# Editing a nanobody against an Allobaculum cysteine hydrolase

The target is an isochorismatase family cysteine hydrolase from Allobaculum.

Target sequence: MSDCLVIIDVQKGFLSPATEDVPSNLKTLLSRRHFDHFVATQFINTPDSPYVSRMGWTGLMENTPSTQVDPFVAQVSERIIQKKIYSCFTDEFREFLAQNSIDRLYFVGIDTDCCVLKSCTDAFESDIPFEVLLNYCASNGGSRGHEAAITVMKRTIGASQMNTAF

Starting nanobody, numbered sequentially rather than by an antibody scheme: QVQLVESGGGLVQAGGSLRLSCVVSGSIFNVILMGWYRQAPGKQRELVAAIFSDGSTNYVDSVKGRFTISKDNAKKTVYLQMNSLKPEDTADYFCNLLLRGKGPSNVWGQGTQVTVSS

Modelled complex:
């Protein structure tokens, strides 16, 4: 029985003035809280993706430097899980959880209102105990996107899964 | 197997200085961070200072400007220089390493007592 810190999409192409403090905030988290397992996710866009075809968004394109996971996050993570979707709940992630008997998740990363929100909603619907560590999340939609995510999370996962204490 | 031995604690008057040392036996190639933590009687263990593999540091606010963490990789040693000591700094001080391996793991030392008299 063990826990896992899930570090969502802390990548070169997602680091901006609104999100650039996340890697240094993670150093603070790790100096103060201990976790049994560390996993990072890496979003990879493709030319035929719905992000391109439906939204006209070409960021994080495969085979570009923008997909690179932050060096500190890569150093601490025992597994980097590539994904083409918002959620971290790929088959590979579910297998990792089972193989390591992980039964509690902590979510941090980028964006609070996109990949983090979808991932914690999937954890809720999978009936896996979890917390979102909101002080270690950020949004490229700025404070408005971050606060919108908090509003939605209160309704979709409940305040008891939303941690603001560390 | 990695083991930690702290030294340098003792009794000191307020305003004084101490230097703590933590010697690591075993490999340090997988070390993510090295840290000093303290625990006063009846309180939870808290961060004092941490140093990461890239040399960056993190301090609790109450020690900023007074304490300095450093490391010497050749000697496999992490140091805590404690200046301008206050009675509130009285605690057991523990060295910790966070190691990357099959899963990250913490290694703790046995601790060294620091007592600051008023």
């Amino acid at each position: 029985m063990s826990d896992c810190l899930v570090i969502i999409d802390v990548q070169k192409g997602f680091l901006s003035p609104a999100t650039e403090d996340v890697p240094s905030n993670l150093k603070t988290l790790l100096s103060r809280r201990h976790f049994d397992h560390f996993v990072a996710t890496q979003f990879i866009n493709t030319p035929d993706s719905p992000y391109v075809s439906r939204m006209g968004w070409t960021g994080l394109m495969e085979n570009t430097p923008s997909t690179q996971v932050d060096p500190f996050v890569a150093q601490v993570s025992e597994r980097i899980i590539q994904k083409k979707i918002y959620s971290c709940f790929t088959d590979e992630f579910r297998e990792f959880l089972a193989q390591n008997s992980i039964d509690r998740l902590y979510f941090v990363g980028i964006d609070t209102d996109c990949c983090v929100l979808k991932s914690c909603t999937d954890a809720f619907e999978s009936d896996i105990p979890f917390e979102v560590l909101l002080n270690y999340c950020a949004s490229n939609g700025g404070s408005r996107g971050h606060e919108a995510a908090i509003t939605v999370m209160k309704r979709t996962i409940g305040a008891s899964q939303m941690n603001t204490a560390f | 197997q990695v083991q930690l031995v702290e030294s340098g604690g003792g009794l000191v008057q307020a305003g004084g200085s101490l230097r703590l040392s933590c010697v690591v036996s075993g490999s340090i190639f997988n070390v993510i961070l090295m840290g000093w933590y303290r625990q006063a009687p009846g309180k939870q263990r808290e961060l004092v200072a941490a140093i990461f593999s890239d040399g960056s540091t993190n301090y609790v606010d109450s020690v900023k400007g007074r304490f300095t963490i450093s490391k010497d990789n050749a000697k496999k040693t992490v140091y805590l220089q404690m200046n301008s000591l206050k009675p509130e700094d009285t605690a057991d001080y523990f060295c910790n390493l966070l190691l990357r391996g099959k899963g990250p793991s913490n290694v703790w030392g046995q601790g060294t007592q620091v007592t600051v008299s008023s």

Every structure and binding outcome described here is predicted by computation, and none has been measured.

## 1. N58D and N106S

In the starting design, our first reference, the binder's N58 in CDR2 hydrogen-bonds to target S31. Its N106 in CDR3 lies against target H34 and hydrogen-bonds to it. Together the edits are predicted to be neutral, so the reference stays.

D58 keeps the S31 bond, touches target T28 and forms a salt bridge with target R32, while S106 only grazes H34. A gain at one position may be cancelling a loss at the other.

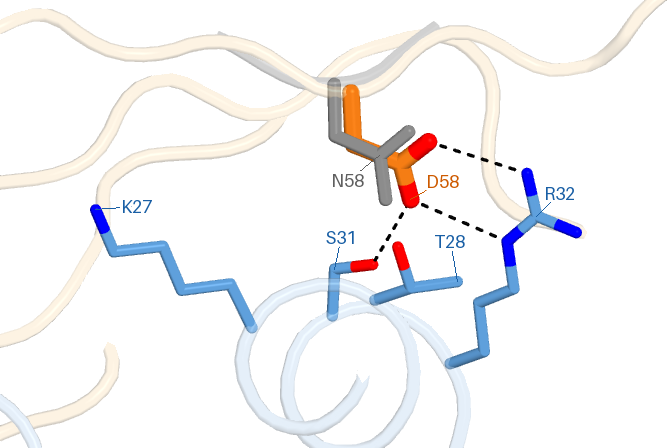
N58D beside target K27, T28, S31 and R32, with the old side chain gray, the new one orange and target residues blue. These views use one predicted model apiece and draw its polar contacts as dashes; only those that persist from model to model count as bonds in the text.

## 2. L33V and S53H

The binder's L33 in CDR1 rests on target L30, and its S53 in CDR2 hydrogen-bonds to target Q75. With both replaced, predicted affinity is far lower.

No reliable bound arrangement emerges. Valine may be too short to reach L30, or histidine too bulky beside Q75, but the two effects cannot be separated.

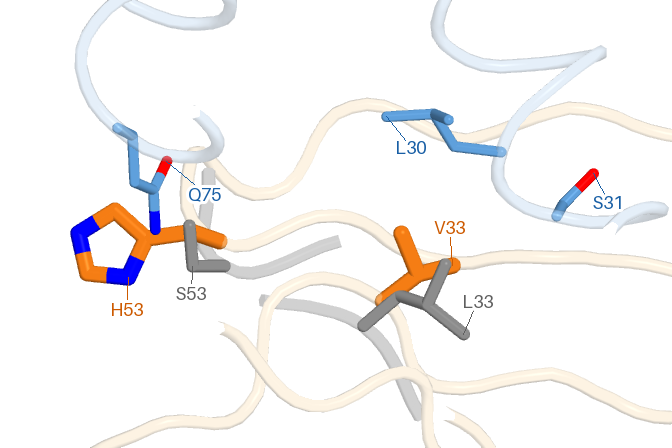
L33V and S53H with target L30, S31 and Q75.

## 3. F52Q

The ring of F52, in the binder's CDR2, sits against target K27 and F72. Glutamine here is predicted to be strongly deleterious.

The variant cannot be placed on the target with confidence. A flexible, polar amide is probably a poor substitute for a ring that meets both an aromatic side chain and the hydrocarbon stem of a lysine.

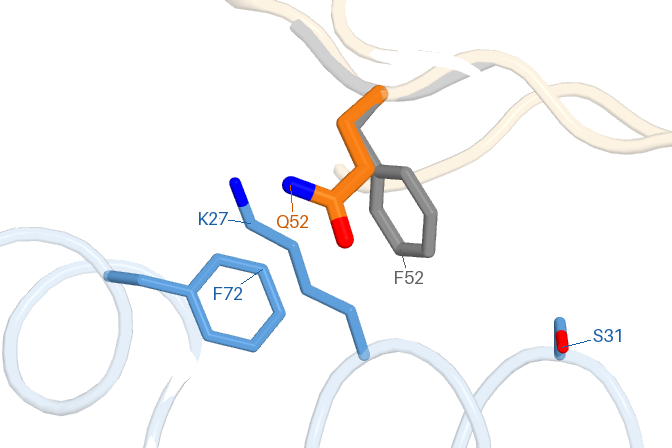
F52Q laid onto the reference pose, with target K27, S31 and F72.

## 4. G103R

G103, in the binder's CDR3, makes only glancing contact with target D36 and E78. Arginine is predicted to strengthen binding, and this variant becomes the reference.

R103 hydrogen-bonds to target H37. The likely benefit is reach, since glycine has no side chain to offer, and a positive charge may also suit the acidic neighbors.

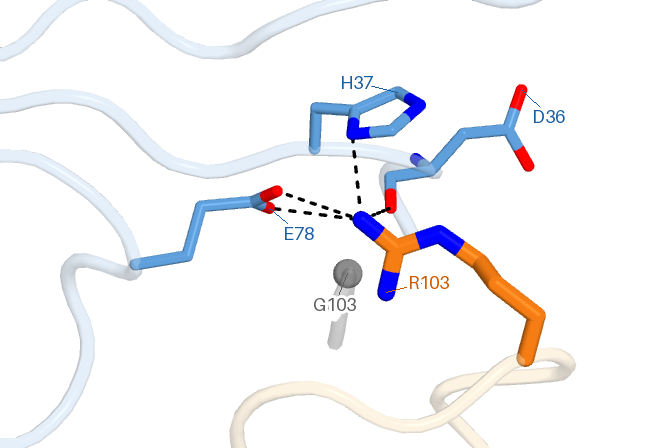
G103R with target D36, H37 and E78, the old binder laid onto the new pose.

## 5. S105I and N106D

In the reference's CDR3, S105 hydrogen-bonds to the backbone of target F35, and N106 still engages target H34. The pair of edits brings a large predicted loss.

I105 finds no lasting contact, although D106 keeps its hold on H34. The binder's L98 leaves target L30 and F38, and R103 loses its bond to target H37. This suggests a wider shift in the loop, which either edit could cause.

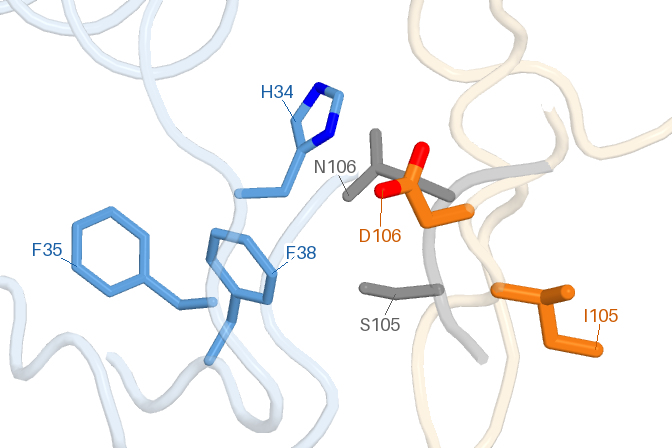
S105I and N106D with target H34, F35 and F38.

## 6. N58D and N106D

In the current reference, the binder's N58 only brushes target K27, T28 and S31, while N106 bonds to target H34. Changing both to aspartate is far inferior by the score.

D58 bonds to S31 and pairs with target R32, but D106 loses steady contact, and neighboring S105 releases the backbone of target F35. The damage in CDR3 plausibly outweighs anything the salt bridge adds.

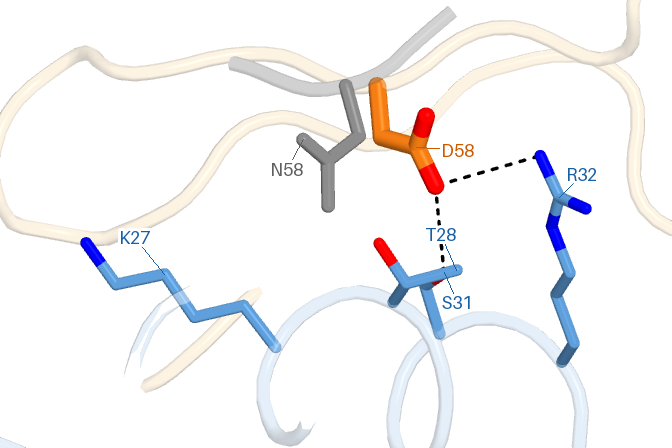
N58D with target K27, T28, S31 and R32.

## 7. F52A

This edit cuts the binder's F52, which leans on target K27 and F72, back to a methyl group. Predicted affinity is much lower.

The model yields no convincing complex. Since both polar glutamine and small, nonpolar alanine fare badly, the position seems to need a broad hydrophobic surface.

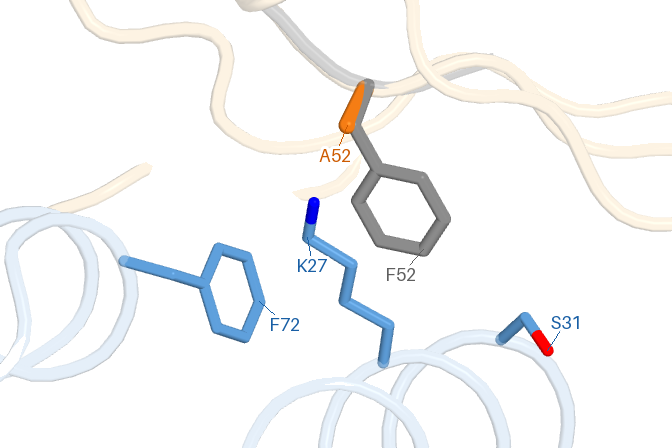
F52A laid onto the reference pose, with target K27, S31 and F72.

## 8. S56T and N106D

The binder's S56 in CDR2 hydrogen-bonds to target K27, as N106 does to target H34. This combination is predicted to weaken binding greatly.

There is no dependable pose from which to read contacts. N106D is the natural suspect, having appeared in variants 5 and 6, but this pairing cannot clear S56T.

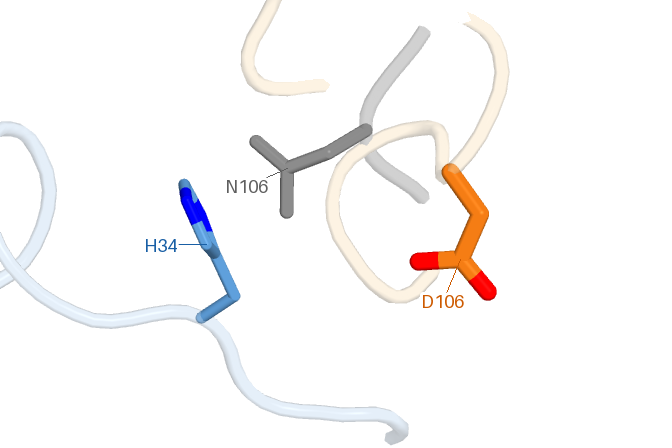
N106D laid onto the reference pose, with target H34.

## 9. S56T and N58D

Both edits fall in the binder's CDR2, where S56 bonds to target K27 and N58 skims target K27, T28 and S31. The result is a predicted gain, and both join G103R in the new reference.

T56 retains a hydroxyl and the K27 bond. D58 hydrogen-bonds to S31 and forms a salt bridge with target R32. The backbone of binder Y59 also bonds to R32, and binder S105 adds a bond to the backbone of target D36. Charge pairing is an attractive explanation, though neither edit is tested alone.

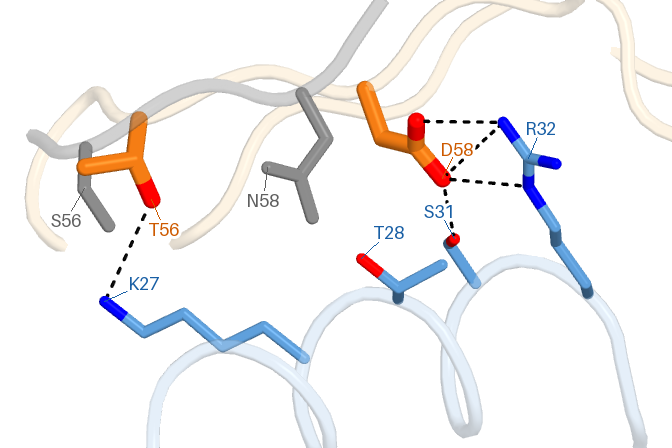
S56T and N58D with target K27, T28, S31 and R32.

## 10. K102G

K102, in the binder's CDR3, has no persistent partner on the target. Removing its side chain leaves predicted affinity essentially unchanged, and the edit is not kept.

G102 is similarly unengaged, while binder S105 now rests against target D36. The lysine apparently contributes little to the interface.

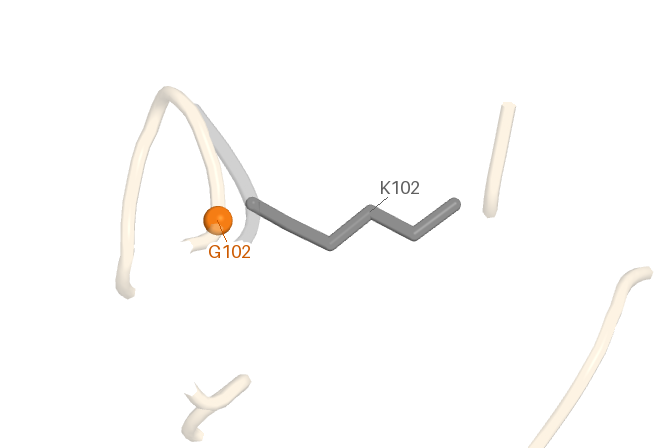
K102G, with no target residue near enough to draw.

## 11. D54I

D54, in the binder's CDR2, forms a salt bridge with target K27. Isoleucine is predicted to be highly deleterious.

The variant's placement on the target becomes uncertain. A branched hydrocarbon cannot balance the lysine's charge, so loss of the ion pair is a likely cause, perhaps compounded by added bulk.

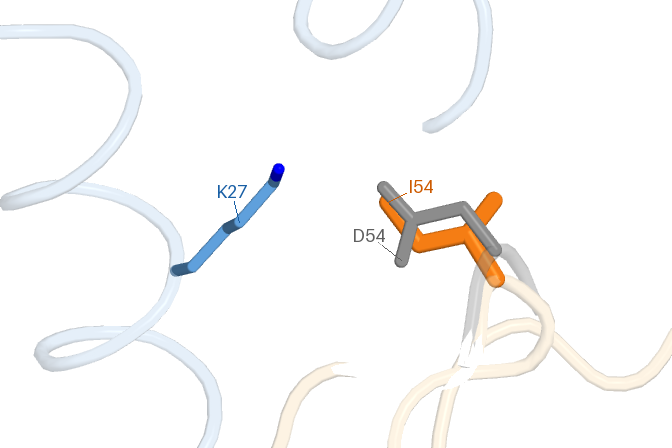
D54I with target K27.

## 12. L33F

The binder's L33, which contacts target L30, becomes a larger aromatic residue. A large predicted loss follows.

F33 touches both L30 and S31 of the target, but other contacts disappear: binder Y37 with target H34, binder L98 with target F38, and binder S105 with the backbone of target F35. The ring may wedge the surfaces apart, so that extra local contact costs the overall fit.

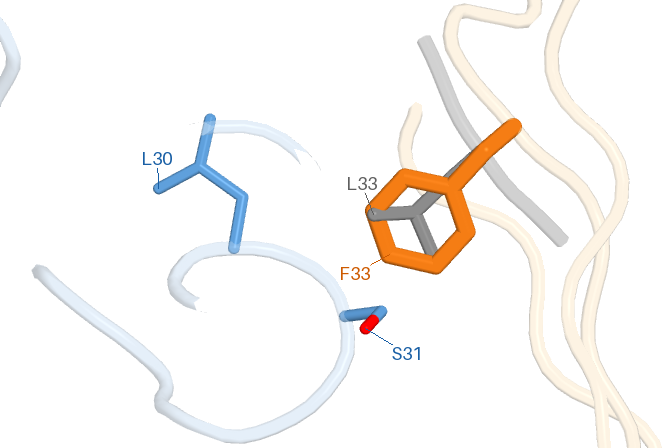
L33F with target L30 and S31.

## 13. N106D

Here the only edit is at the binder's N106, which lies against target H34 and hydrogen-bonds to it. Predicted affinity is far lower.

D106 keeps a hydrogen bond to H34 but no longer nestles against it, and neither does binder Y37. The bonds from binder R103 to target H37 and from binder S105 to target D36 also vanish. Aspartate is about the size of asparagine, so its negative charge or missing amide donor is the probable problem. This edit could account for much of the loss in variants 5, 6 and 8.

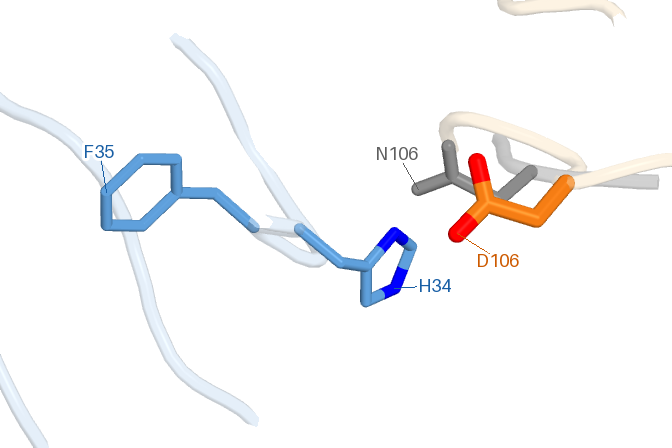
N106D with target H34 and F35.

## 14. I28V and G101T

Neither the binder's I28 in CDR1 nor its G101 in CDR3 touches the target consistently. The variant is inferior by the score.

The new residues also lack stable contacts. Elsewhere, binder V31 and I32 gain contact with target Q75, and binder L33 moves from target L30 to S31. Binder Y37 and L98 part from target H34 and F38, respectively. Direct contacts do not explain the loss, though altered loop shape might.

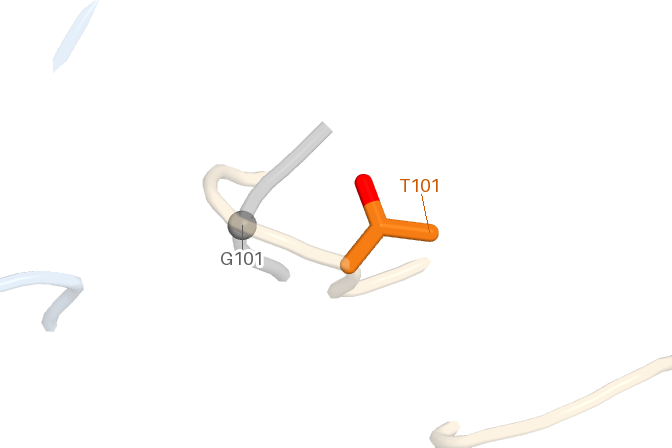
G101T, with no target residue near enough to draw.

## 15. N106L

The binder's N106, the polar partner of target H34, gives way to a hydrophobic side chain of similar size. This is predicted to weaken binding, though less severely than aspartate.

L106 still rests on H34 but cannot hydrogen-bond through its side chain. Binder W108 leaves H34, and binder S105 loses its bonds to the target backbone. A neutral amide seems to help seat this whole stretch.

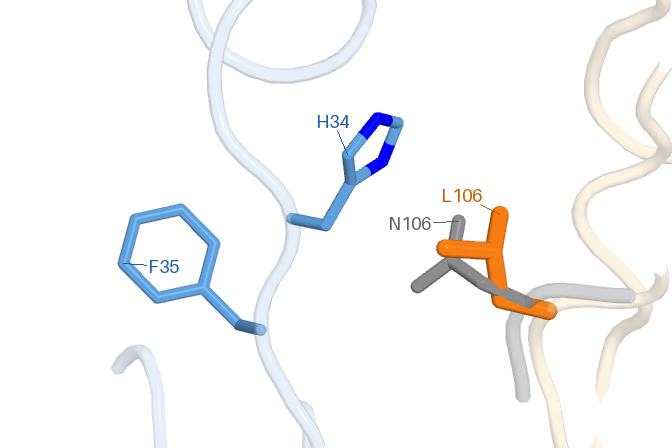
N106L with target H34 and F35.

## The best design

Variant 9, carrying S56T, N58D and G103R, is the best overall, with far higher predicted affinity than the start. In its confidently modelled interface, R103 also lies against target H37 and forms a salt bridge with target E78.

Final sequence: QVQLVESGGGLVQAGGSLRLSCVVSGSIFNVILMGWYRQAPGKQRELVAAIFSDGTTDYVDSVKGRFTISKDNAKKTVYLQMNSLKPEDTADYFCNLLLRGKRPSNVWGQGTQVTVSS

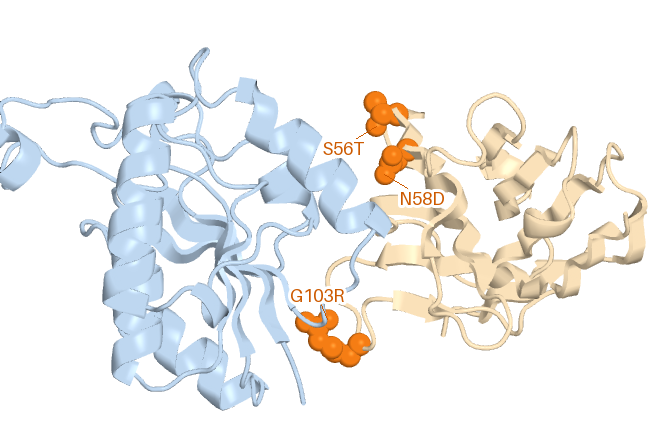
The final complex, with the target pale blue, the binder pale orange and the S56T, N58D and G103R side chains as orange spheres.

## What this target wants from a binder

The predictions favor a closely fitted hydrophobic center against the target's helices. Binder F52 meets target K27 and F72, binder I32 meets target F72 and V76, and binder L33 and L98 meet target L30. Framework residues Y37, L47 and W108 extend the contact across target S31, R32 and H34.

Around this center, they favor complementary charges: binder D54 for target K27, binder R103 for target H37 and E78, and probably binder D58 for target R32. Small hydroxyl side chains at binder positions 53, 56 and 105 supply hydrogen bonds, and binder R100 holds the backbone of target Q75 and S77. Facing target H34, asparagine is the preferred residue at binder position 106.

The predictions argue against removing the ring at binder position 52, enlarging 33 to phenylalanine, making 54 hydrophobic, or placing aspartate or leucine at 106. Position 102 tolerates glycine, but other loop edits outside the direct contacts can still lower predicted affinity.